Nanobody recognition of a helical face on an Hpt domain protein

The target is an Hpt domain protein from Oleidesulfovibrio. Hpt domains are known for relaying phosphoryl groups in bacterial signalling through a histidine. The binder is a nanobody, a single antibody domain that recognises its partner mainly through three loops: CDR1, CDR2 and CDR3.

The site poses a mixed chemical problem. Greasy target side chains (Leu20, Leu30, Met33, Phe34) share a mostly helical surface with charged ones (Asp37, Arg61, Glu65) and with the polar His60 and Asn68. A binder must cover the first group without leaving the second unsatisfied. A looser segment near the target's C-terminus, Lys125 to Asp128, lies at the edge.

The effects described here are probable but unconfirmed: structures and outcomes alike are computed, not measured.

Target sequence: MATRPMELPVFAPDEAAQHLGLRREDVLYLAGMFLQDVKAWRETLETVAVQPDLLRAAAHRLKGEAANLGAQALRAAAFALESAILSGSCRVQTEELRLALLAELEAFAQEMHDGWQGKEAGVSKVTD

Starting nanobody sequence: EVQLVESGGGLVQAGGSLRLSCVASGIPIELYFIAWYRQPPGNERDWVATIKGDKTAYADSVKGRFTVSRDNAKNTLYLQMNSLEPEDTATYYCWDINDNIWGQGTLVTVSS

The two are predicted to dock like this:
Amino acid sequence: MATRPMELPVFAPDEAAQHLGLRREDVLYLAGMFLQDVKAWRETLETVAVQPDLLRAAAHRLKGEAANLGAQALRAAAFALESAILSGSCRVQTEELRLALLAELEAFAQEMHDGWQGKEAGVSKVTD
Amino acid sequence: EVQLVESGGGLVQAGGSLRLSCVASGIPIELYFIAWYRQPPGNERDWVATIKGDKTAYADSVKGRFTVSRDNAKNTLYLQMNSLEPEDTATYYCWDINDNIWGQGTLVTVSS
């Protein structure tokens, strides 16, 4: 057993399903849809990097999506960035938290890619 | 304050169509992850459809019959329901996933 109690999981779909009162399949559909949105999130976080009100709003939206997808590490990073901006943290700290959020976004995308490449039964890529 | 208000439910015969509306306030709906859920009488809520940006997803049971669309100027999400069946009878909810806010629901009854 190699768990570290203070480390948050990148993706915890069973916990998300239990919390929301939804089936695991529902959470997987939402996660697949979010995976298609990762590039747009990356671009958003880069575009608004030096605009505190917009960065806070983006962090807030991403926090909510992450919470409901079981992306606990991502949620925590989004919450930290949102909180820092609301409390008036300096630009250096805010930039560090923005970069940490981007790193967690990539970690989630990698986890979904490695385990989820559209191979789950009942989870299909939905065309635009 | 974020609010979602569903409307457009009613009684319709099997094979008919209805369009539901979900009017949002307090958020720009085009930036948010929004879903339609339904709760059949005496049963759990079931996922129906989800929209984020230009992307949509549908439950297998409604694929090809239901379509989600959005009018950004009216901050309104629509669920077009065609070829309705008695099994589609439920209270339909829209859900702001980002904020975990549900609407009050609108009842759809499909008679045979």

Residues are numbered sequentially along each chain, not by an antibody scheme. In the starting model, binder Phe33 in CDR1 sits against target Leu30, Met33 and Glu65, while Lys52 in CDR2 forms salt bridges with Asp37 and Glu65. In CDR3, Ile97 touches Leu30 and Asn68, and Asn98 hydrogen-bonds to Glu65 and to the backbone of Arg61. This design is the first incumbent. Each variant is compared with the incumbent of its moment and takes its place only if predicted to be better.

1. The first variant carries one replacement in CDR2, lysine 52 to arginine. The predicted effect is negative, and the incumbent stays. Lysine 52 lies along target Asp37 and makes salt bridges with Asp37 and Glu65. Arginine keeps all of this in the model and adds contact with Trp41. The positive charge is preserved, so charge cannot account for the loss; the larger head group may simply fit less well, though the contacts do not show it.

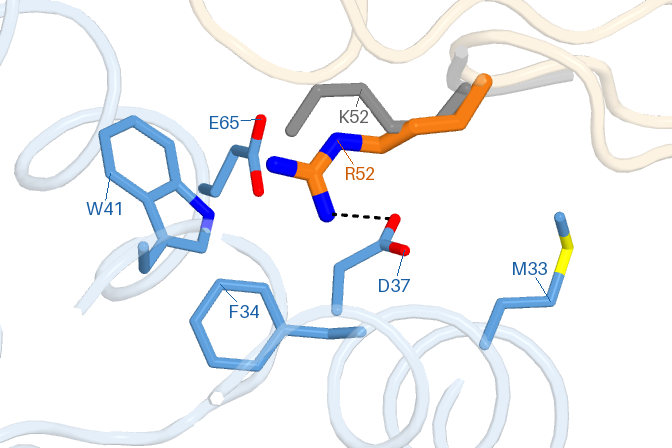
Lysine 52 to arginine in gray and orange respectively, with target residues Met33, Phe34, Asp37, Trp41 and Glu65 in blue. Throughout, dashed lines are the polar contacts of just the one model drawn; the text goes by what most predictions agree on, which may be fewer bonds.

2. In CDR3, isoleucine 97 to histidine is the next replacement. It is predicted to be strongly deleterious and is not kept. Isoleucine 97 rests on target Leu30 and Asn68, and its backbone hydrogen-bonds to Asn68. The model cannot place histidine with confidence, so no contact can be credited to it. A likely reason is polarity: an imidazole ring is a poorer partner for Leu30 than a purely hydrocarbon side chain.

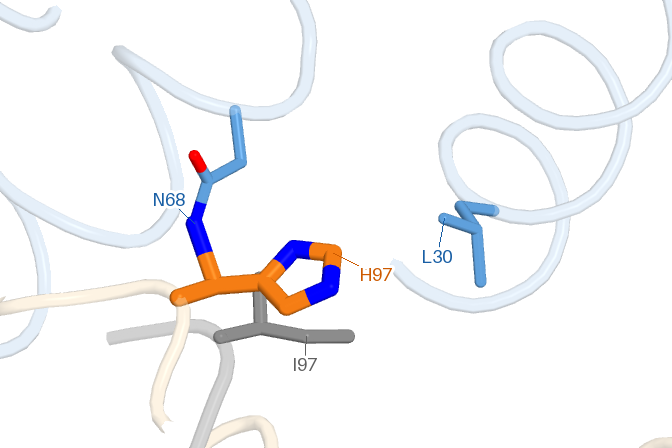
Isoleucine 97 to histidine, shown with target residues Leu30 and Asn68.

3. The same position is changed again, isoleucine 97 to leucine. This replacement is predicted to be beneficial, and the variant becomes the incumbent. Leucine keeps the backbone hydrogen bond to target Asn68 and the contact with that residue, and exchanges Leu30 for Leu69. Nearby, the backbone of Asn98 gains a hydrogen bond to Asn68, Asn100 reaches Leu20 and Trp102 reaches Leu22, while Thr50 loses Leu30. Leucine and isoleucine are equally greasy, so the gain probably comes from the shape of the side chain.

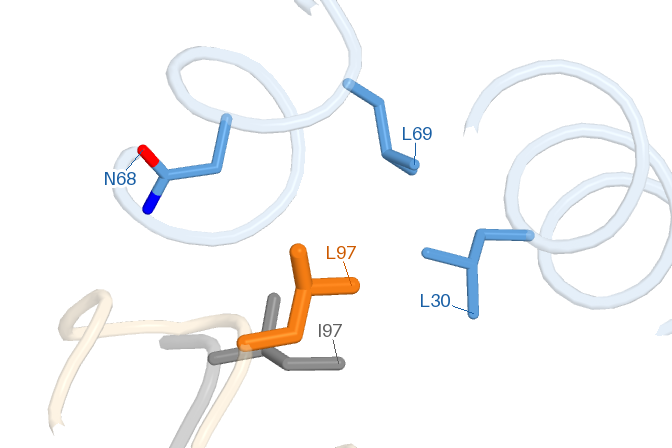
Isoleucine 97 to leucine, shown with target residues Leu30, Asn68 and Leu69.

4. Further along CDR3, asparagine 100 to histidine is tried. The predicted effect is strongly negative, so the leucine 97 design remains the incumbent. Asparagine 100 sits against target Leu20; histidine has only marginal contact with His19 and Asn68. Elsewhere Phe33 loses Leu30, Tyr37 loses Asp26, and the salt bridge between binder Asp46 and target Arg23 disappears, against one gain, Thr50 on Leu30. The bulkier ring may not fit where the small amide does.

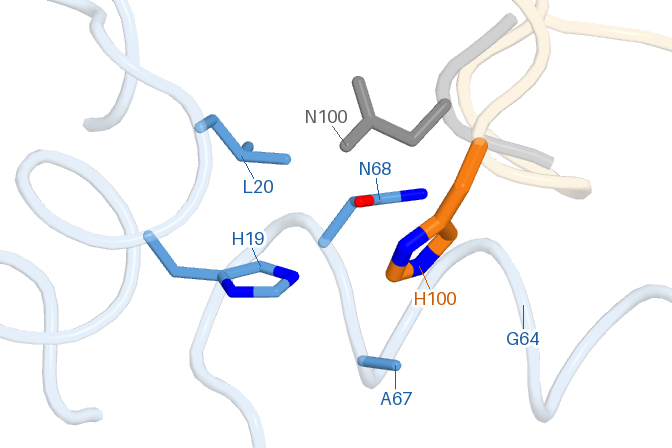
Asparagine 100 to histidine, shown with target residues His19, Leu20, Gly64, Ala67 and Asn68.

5. Two replacements come together: phenylalanine 33 to methionine in CDR1 and aspartate 99 to leucine in CDR3. The pair is expected to hurt, and the incumbent is retained. Phenylalanine 33 covers target Leu30, Met33, Phe34 and Glu65, whereas methionine keeps only Met33 and Phe34. Residue 99 grazes Asn68 both before and after. Loss of the broad aromatic ring is a plausible cause, but the two changes are not separated.

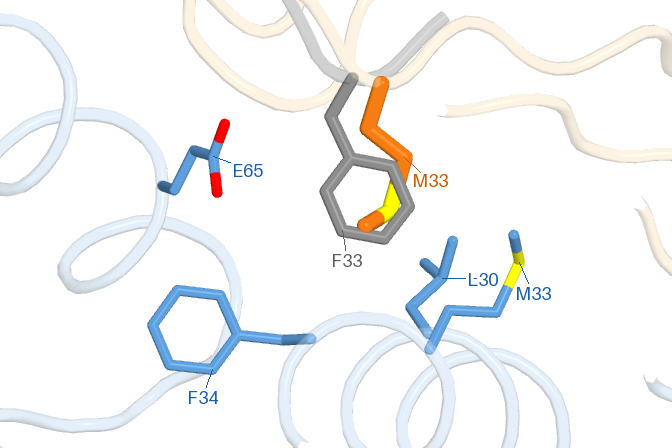
Phenylalanine 33 to methionine, shown with target residues Leu30, Met33, Phe34 and Glu65.

6. Here two CDR3 residues become arginine: leucine 97 to arginine and asparagine 100 to arginine. Together they are predicted to be strongly deleterious, and the variant is dropped. Leucine 97 had rested on target Asn68 and Leu69, with its backbone hydrogen-bonded to Asn68, and asparagine 100 on Leu20. Neither arginine is placed confidently. Long, charged side chains are probably ill suited to spots lined partly by leucines, although the pair does not show which replacement does more harm.

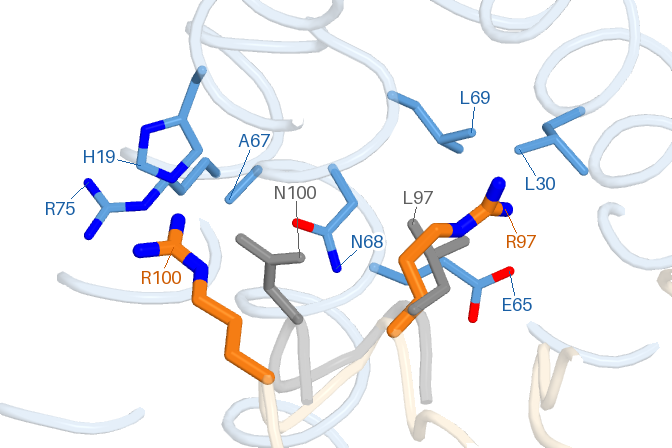
Leucine 97 to arginine and asparagine 100 to arginine, shown with target residues His19, Leu30, Glu65, Ala67, Asn68, Leu69 and Arg75.

7. Leucine 97 to aspartate puts a negative charge at the same CDR3 position. The expected effect is again strongly negative, and leucine stays. Its contacts with target Asn68 and Leu69 have no reliable counterpart, because the model gives aspartate no settled position. Aspartate is small, charged and unable to replace greasy contact, and Glu65, close by on the target, carries the same charge. Either fact could contribute.

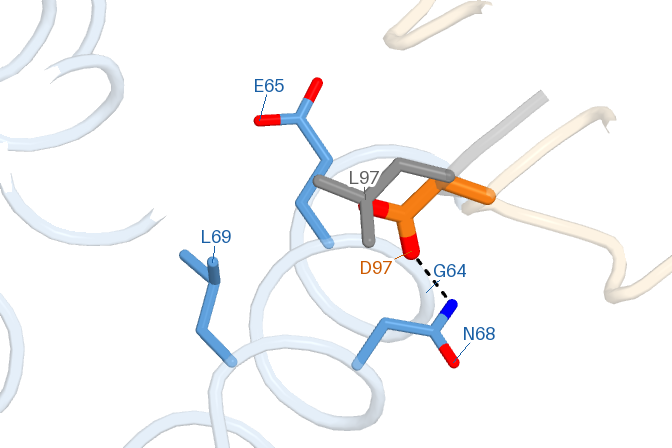
Leucine 97 to aspartate, shown with target residues Gly64, Glu65, Asn68 and Leu69.

8. This variant enlarges two side chains, with tyrosine 32 to tryptophan in CDR1 and aspartate 99 to tyrosine in CDR3. It is predicted to be deleterious, and the incumbent holds. Tyrosine 32 lies on target Arg61, but tryptophan keeps no steady contact, and tyrosine 99 finds none either. Phe33 also loses Phe34, and Asn98 loses its hydrogen bond to the backbone of Arg61. New contacts from Lys52 to Met33 and Phe34, and from Asp54 to Val126, do not compensate. Added bulk may disturb the loops, but the blame cannot be divided.

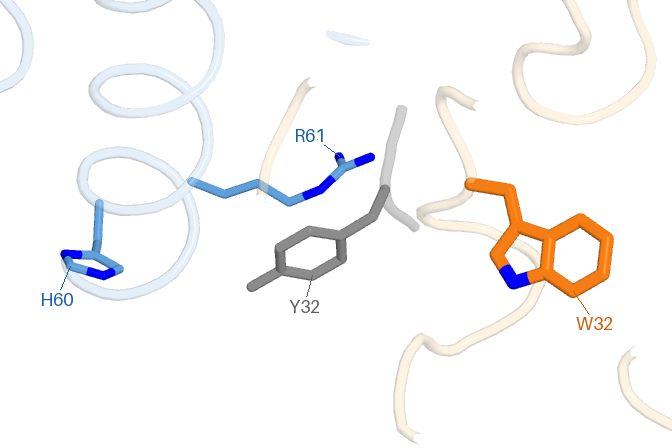
Tyrosine 32 to tryptophan, shown with target residues His60 and Arg61.

9. Leucine 31 to tyrosine alters the neighbouring CDR1 residue. The replacement is expected to hurt and is not carried forward. Leucine 31 rests on target Arg61; tyrosine only grazes Arg61 and Glu65, and Phe33 loses its contact with Leu30. Tyrosine offers a ring and a hydroxyl group, yet the model finds no firm use for them, perhaps because the side chain is too large for this spot.

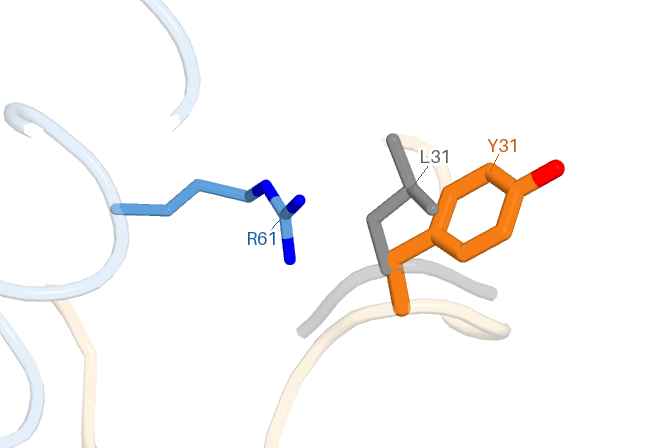
Leucine 31 to tyrosine, shown with target residue Arg61.

10. In CDR2, threonine 50 to serine removes a single methyl group. The predicted effect is positive, and this variant, carrying both leucine 97 and serine 50, is the new incumbent. Serine keeps the contact with target Met33 that threonine made. Leu97 now also touches Leu30 and Glu65. There are costs: Lys55 loses a salt bridge with Asp37, and the backbone of Asn98 loses its hydrogen bond to Asn68. The smaller side chain may give its neighbours room to settle closer.

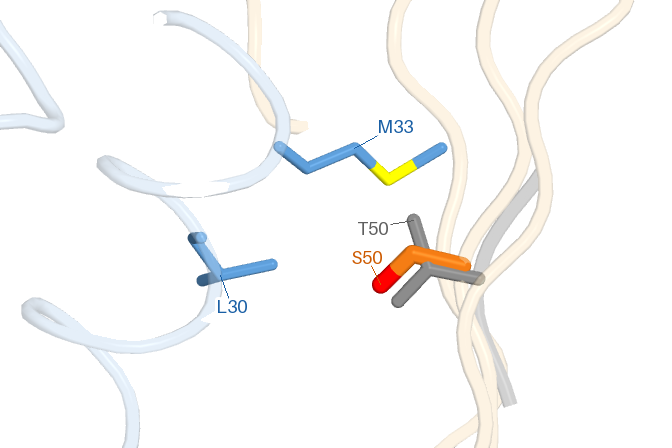
Threonine 50 to serine, shown with target residues Leu30 and Met33.

11. Asparagine 98 to tyrosine replaces a small amide in CDR3 with a large aromatic. It is predicted to be strongly deleterious, and asparagine remains. The asparagine side chain hydrogen-bonds to target Glu65 and to the backbone of Arg61. Tyrosine touches both residues but makes neither hydrogen bond. Tyr37 also loses its contact and hydrogen bond with Asp26, and Phe33 loses Phe34, while Lys55 and Asp99 gain polar contacts with Asp37 and His60. Contact area appears to be a poor substitute for the lost amide interactions.

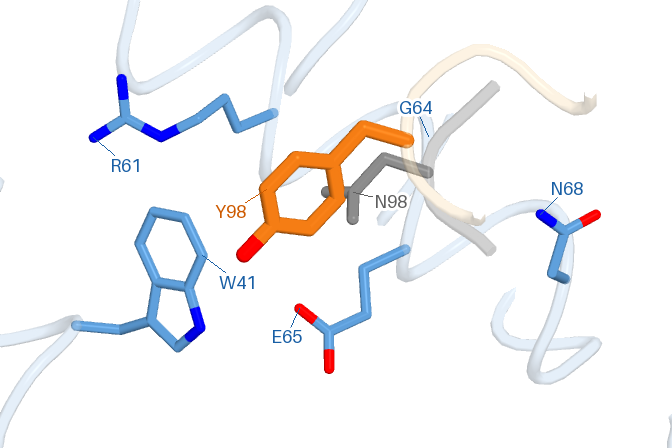
Asparagine 98 to tyrosine, shown with target residues Trp41, Arg61, Gly64, Glu65 and Asn68.

12. The next pair is leucine 97 to phenylalanine with asparagine 98 to serine, side by side in CDR3. The predicted effect is strongly negative, and the incumbent is unchanged. Phenylalanine reproduces leucine's contacts with target Leu30, Glu65, Asn68 and Leu69, including the backbone hydrogen bond. Serine keeps the hydrogen bond to Glu65 but loses the one to the backbone of Arg61. Leu31 and Phe33 lose contacts as well. Serine's shorter reach may matter, but the larger ring at 97 cannot be excluded.

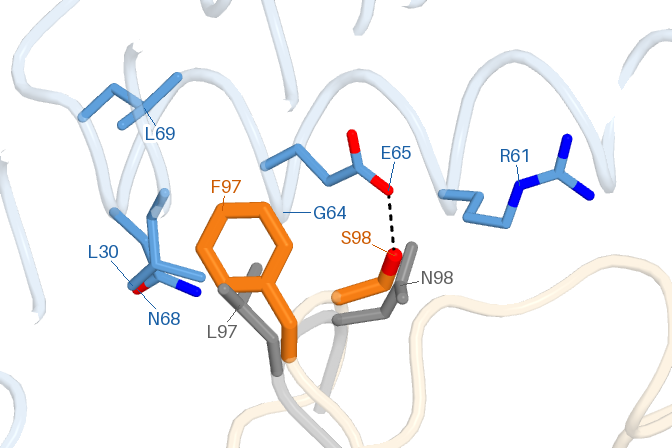
Leucine 97 to phenylalanine and asparagine 98 to serine, shown with target residues Leu30, Arg61, Gly64, Glu65, Asn68 and Leu69.

13. Lysine 55 to arginine, in CDR2, keeps the charge and enlarges the head group. This replacement is predicted to be deleterious, so lysine stays. Yet its own contacts look richer: lysine 55 only skims target Met33 and Gln36, whereas arginine hydrogen-bonds to Gln36 and forms a salt bridge with Asp37. The one recorded loss is Leu97 on Leu30. That might matter, but the contacts do not really explain the result.

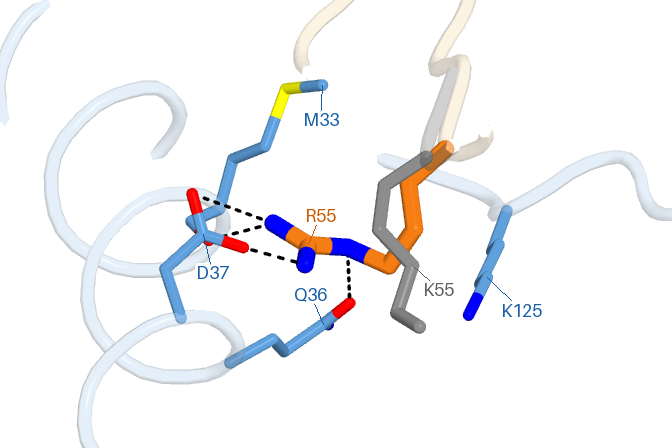
Lysine 55 to arginine, shown with target residues Met33, Gln36, Asp37 and Lys125.

14. Two replacements introduce leucine: isoleucine 34 to leucine in CDR1 and threonine 56 to leucine in CDR2. The pair is predicted to be beneficial and becomes the incumbent. Residue 34 has no steady target contact in either form. Threonine 56 barely meets target Met33, whereas leucine 56 lies against Asp128 and shares a backbone-to-backbone hydrogen bond with Thr127. The backbones of Arg45 and Asn98 also gain hydrogen bonds, to Arg23 and Asn68. The new contacts at the target's edge may help, but residue 34 could contribute indirectly, and the pair leaves this open.

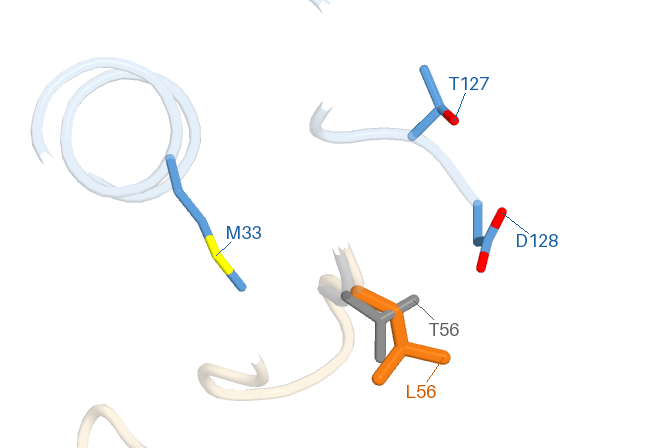
Threonine 56 to leucine, shown with target residues Met33, Thr127 and Asp128.

15. Serine 50 to asparagine returns to the CDR2 position facing Met33. It is expected to hurt badly, and serine is kept. Serine rests on target Met33; asparagine has only faint contact with Tyr29 and Met33. Lys55 gains a salt bridge with Asp37 and a hydrogen bond to the backbone of Gln36, but Phe33 loses Phe34 and Tyr37 loses both its contact and its hydrogen bond with Asp26. A larger, more polar side chain seems unwelcome beside Met33.

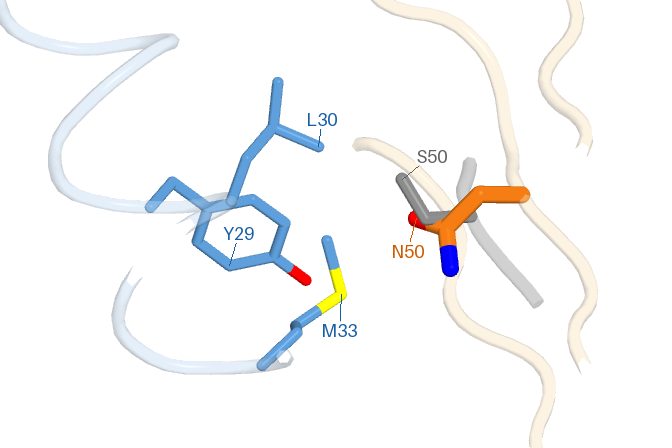
Serine 50 to asparagine, shown with target residues Tyr29, Leu30 and Met33.

16. Tyrosine 32 to methionine in CDR1 is combined with serine 50 to glutamate in CDR2. The predicted effect is strongly negative, and neither replacement is adopted. Tyrosine 32 had covered target Arg61 and serine 50 had touched Met33; neither newcomer is positioned with confidence. Glutamate brings both size and charge towards a greasy methionine, a likely problem, but the change at 32 may also contribute.

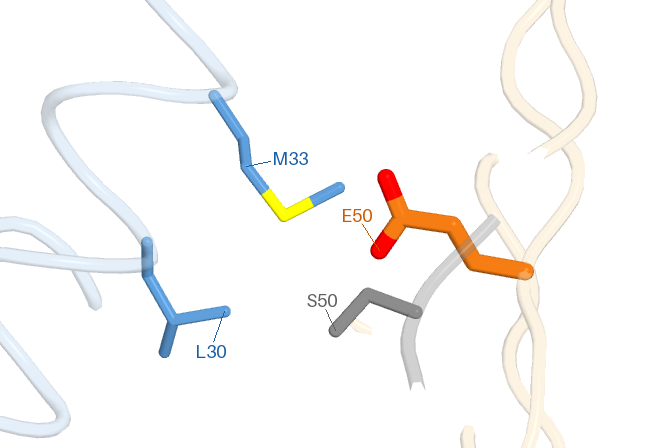
Serine 50 to glutamate, shown with target residues Leu30 and Met33.

17. Phenylalanine 33 to methionine appears once more, now with aspartate 99 to serine. The combination is predicted to be deleterious, and the incumbent stands. Methionine keeps target Leu30, Met33 and Phe34 but loses Glu65. Serine 99 grazes Asn68, where aspartate also brushed His60. Leu97 loses Leu30 and Glu65, and Asn98 loses its hydrogen bond to Glu65 while gaining contact with Gly64. The flexible methionine may hold this region less firmly than the aromatic ring, though the change at 99 clouds the inference.

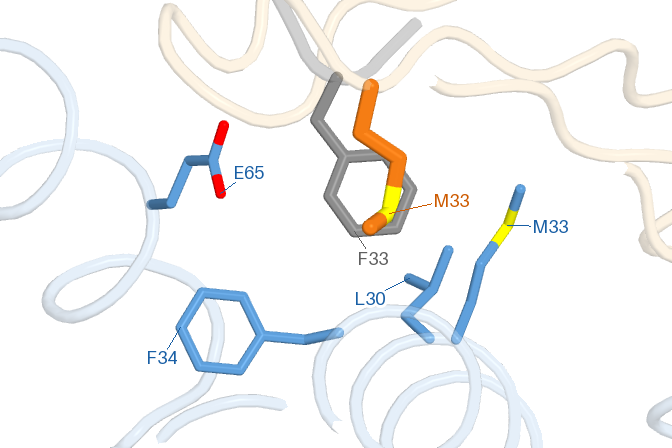
Phenylalanine 33 to methionine, shown with target residues Leu30, Met33, Phe34 and Glu65.

The overall best is therefore the design from variant 14, which differs from the start by leucine 34, serine 50, leucine 56 and leucine 97. It is predicted to be far better than the starting nanobody, and its interface is modelled with confidence.

Final nanobody sequence: EVQLVESGGGLVQAGGSLRLSCVASGIPIELYFLAWYRQPPGNERDWVASIKGDKLAYADSVKGRFTVSRDNAKNTLYLQMNSLEPEDTATYYCWDLNDNIWGQGTLVTVSS

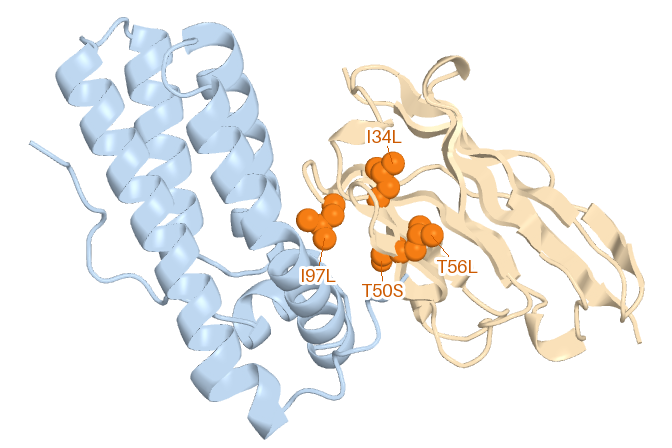
The whole final complex, with the target in pale blue, the binder in pale orange and the side chains that differ from the start as orange spheres.

What this target wants from a binder, as far as the predictions favor anything, is a compact greasy centre framed by precise polar contacts. Position 97 carries much of that centre. Leucine is favored over isoleucine against Leu30, Asn68 and Leu69, and histidine and aspartate are strongly disfavored. Arginine and phenylalanine also appear in poor variants, but only alongside other changes.

Next to it, position 98 favors asparagine, whose side chain serves both Glu65 and the backbone of Arg61. Tyrosine loses both hydrogen bonds and fares much worse; serine fares badly too, though only in a pair. Position 100 favors asparagine against Leu20, and histidine there is best avoided.

In CDR2, position 50 wants a very small side chain beside Met33. Serine is favored over threonine and strongly over asparagine, while glutamate is tested only in a poor pair. Positions 52 and 55 favor lysine near Asp37. Arginine is disfavored at both despite keeping the charge, so adding charged contacts is not a dependable guide. Leucine at 56, near Thr127 and Asp128, belongs to a favorable pair with leucine 34, and their shares remain unknown.

In CDR1, leucine is favored over tyrosine at 31, against Arg61. Tyrosine at 32 and phenylalanine at 33 are the safer choices, the latter spanning Leu30, Met33, Phe34 and Glu65, but every test of either came with a second change. The same caution applies to aspartate 99, whose replacements appear only in poor pairs. Overall, the predictions favor small adjustments of shape in the greasy centre, and advise against placing charge or bulk there or giving up the hydrogen bonds of asparagine 98.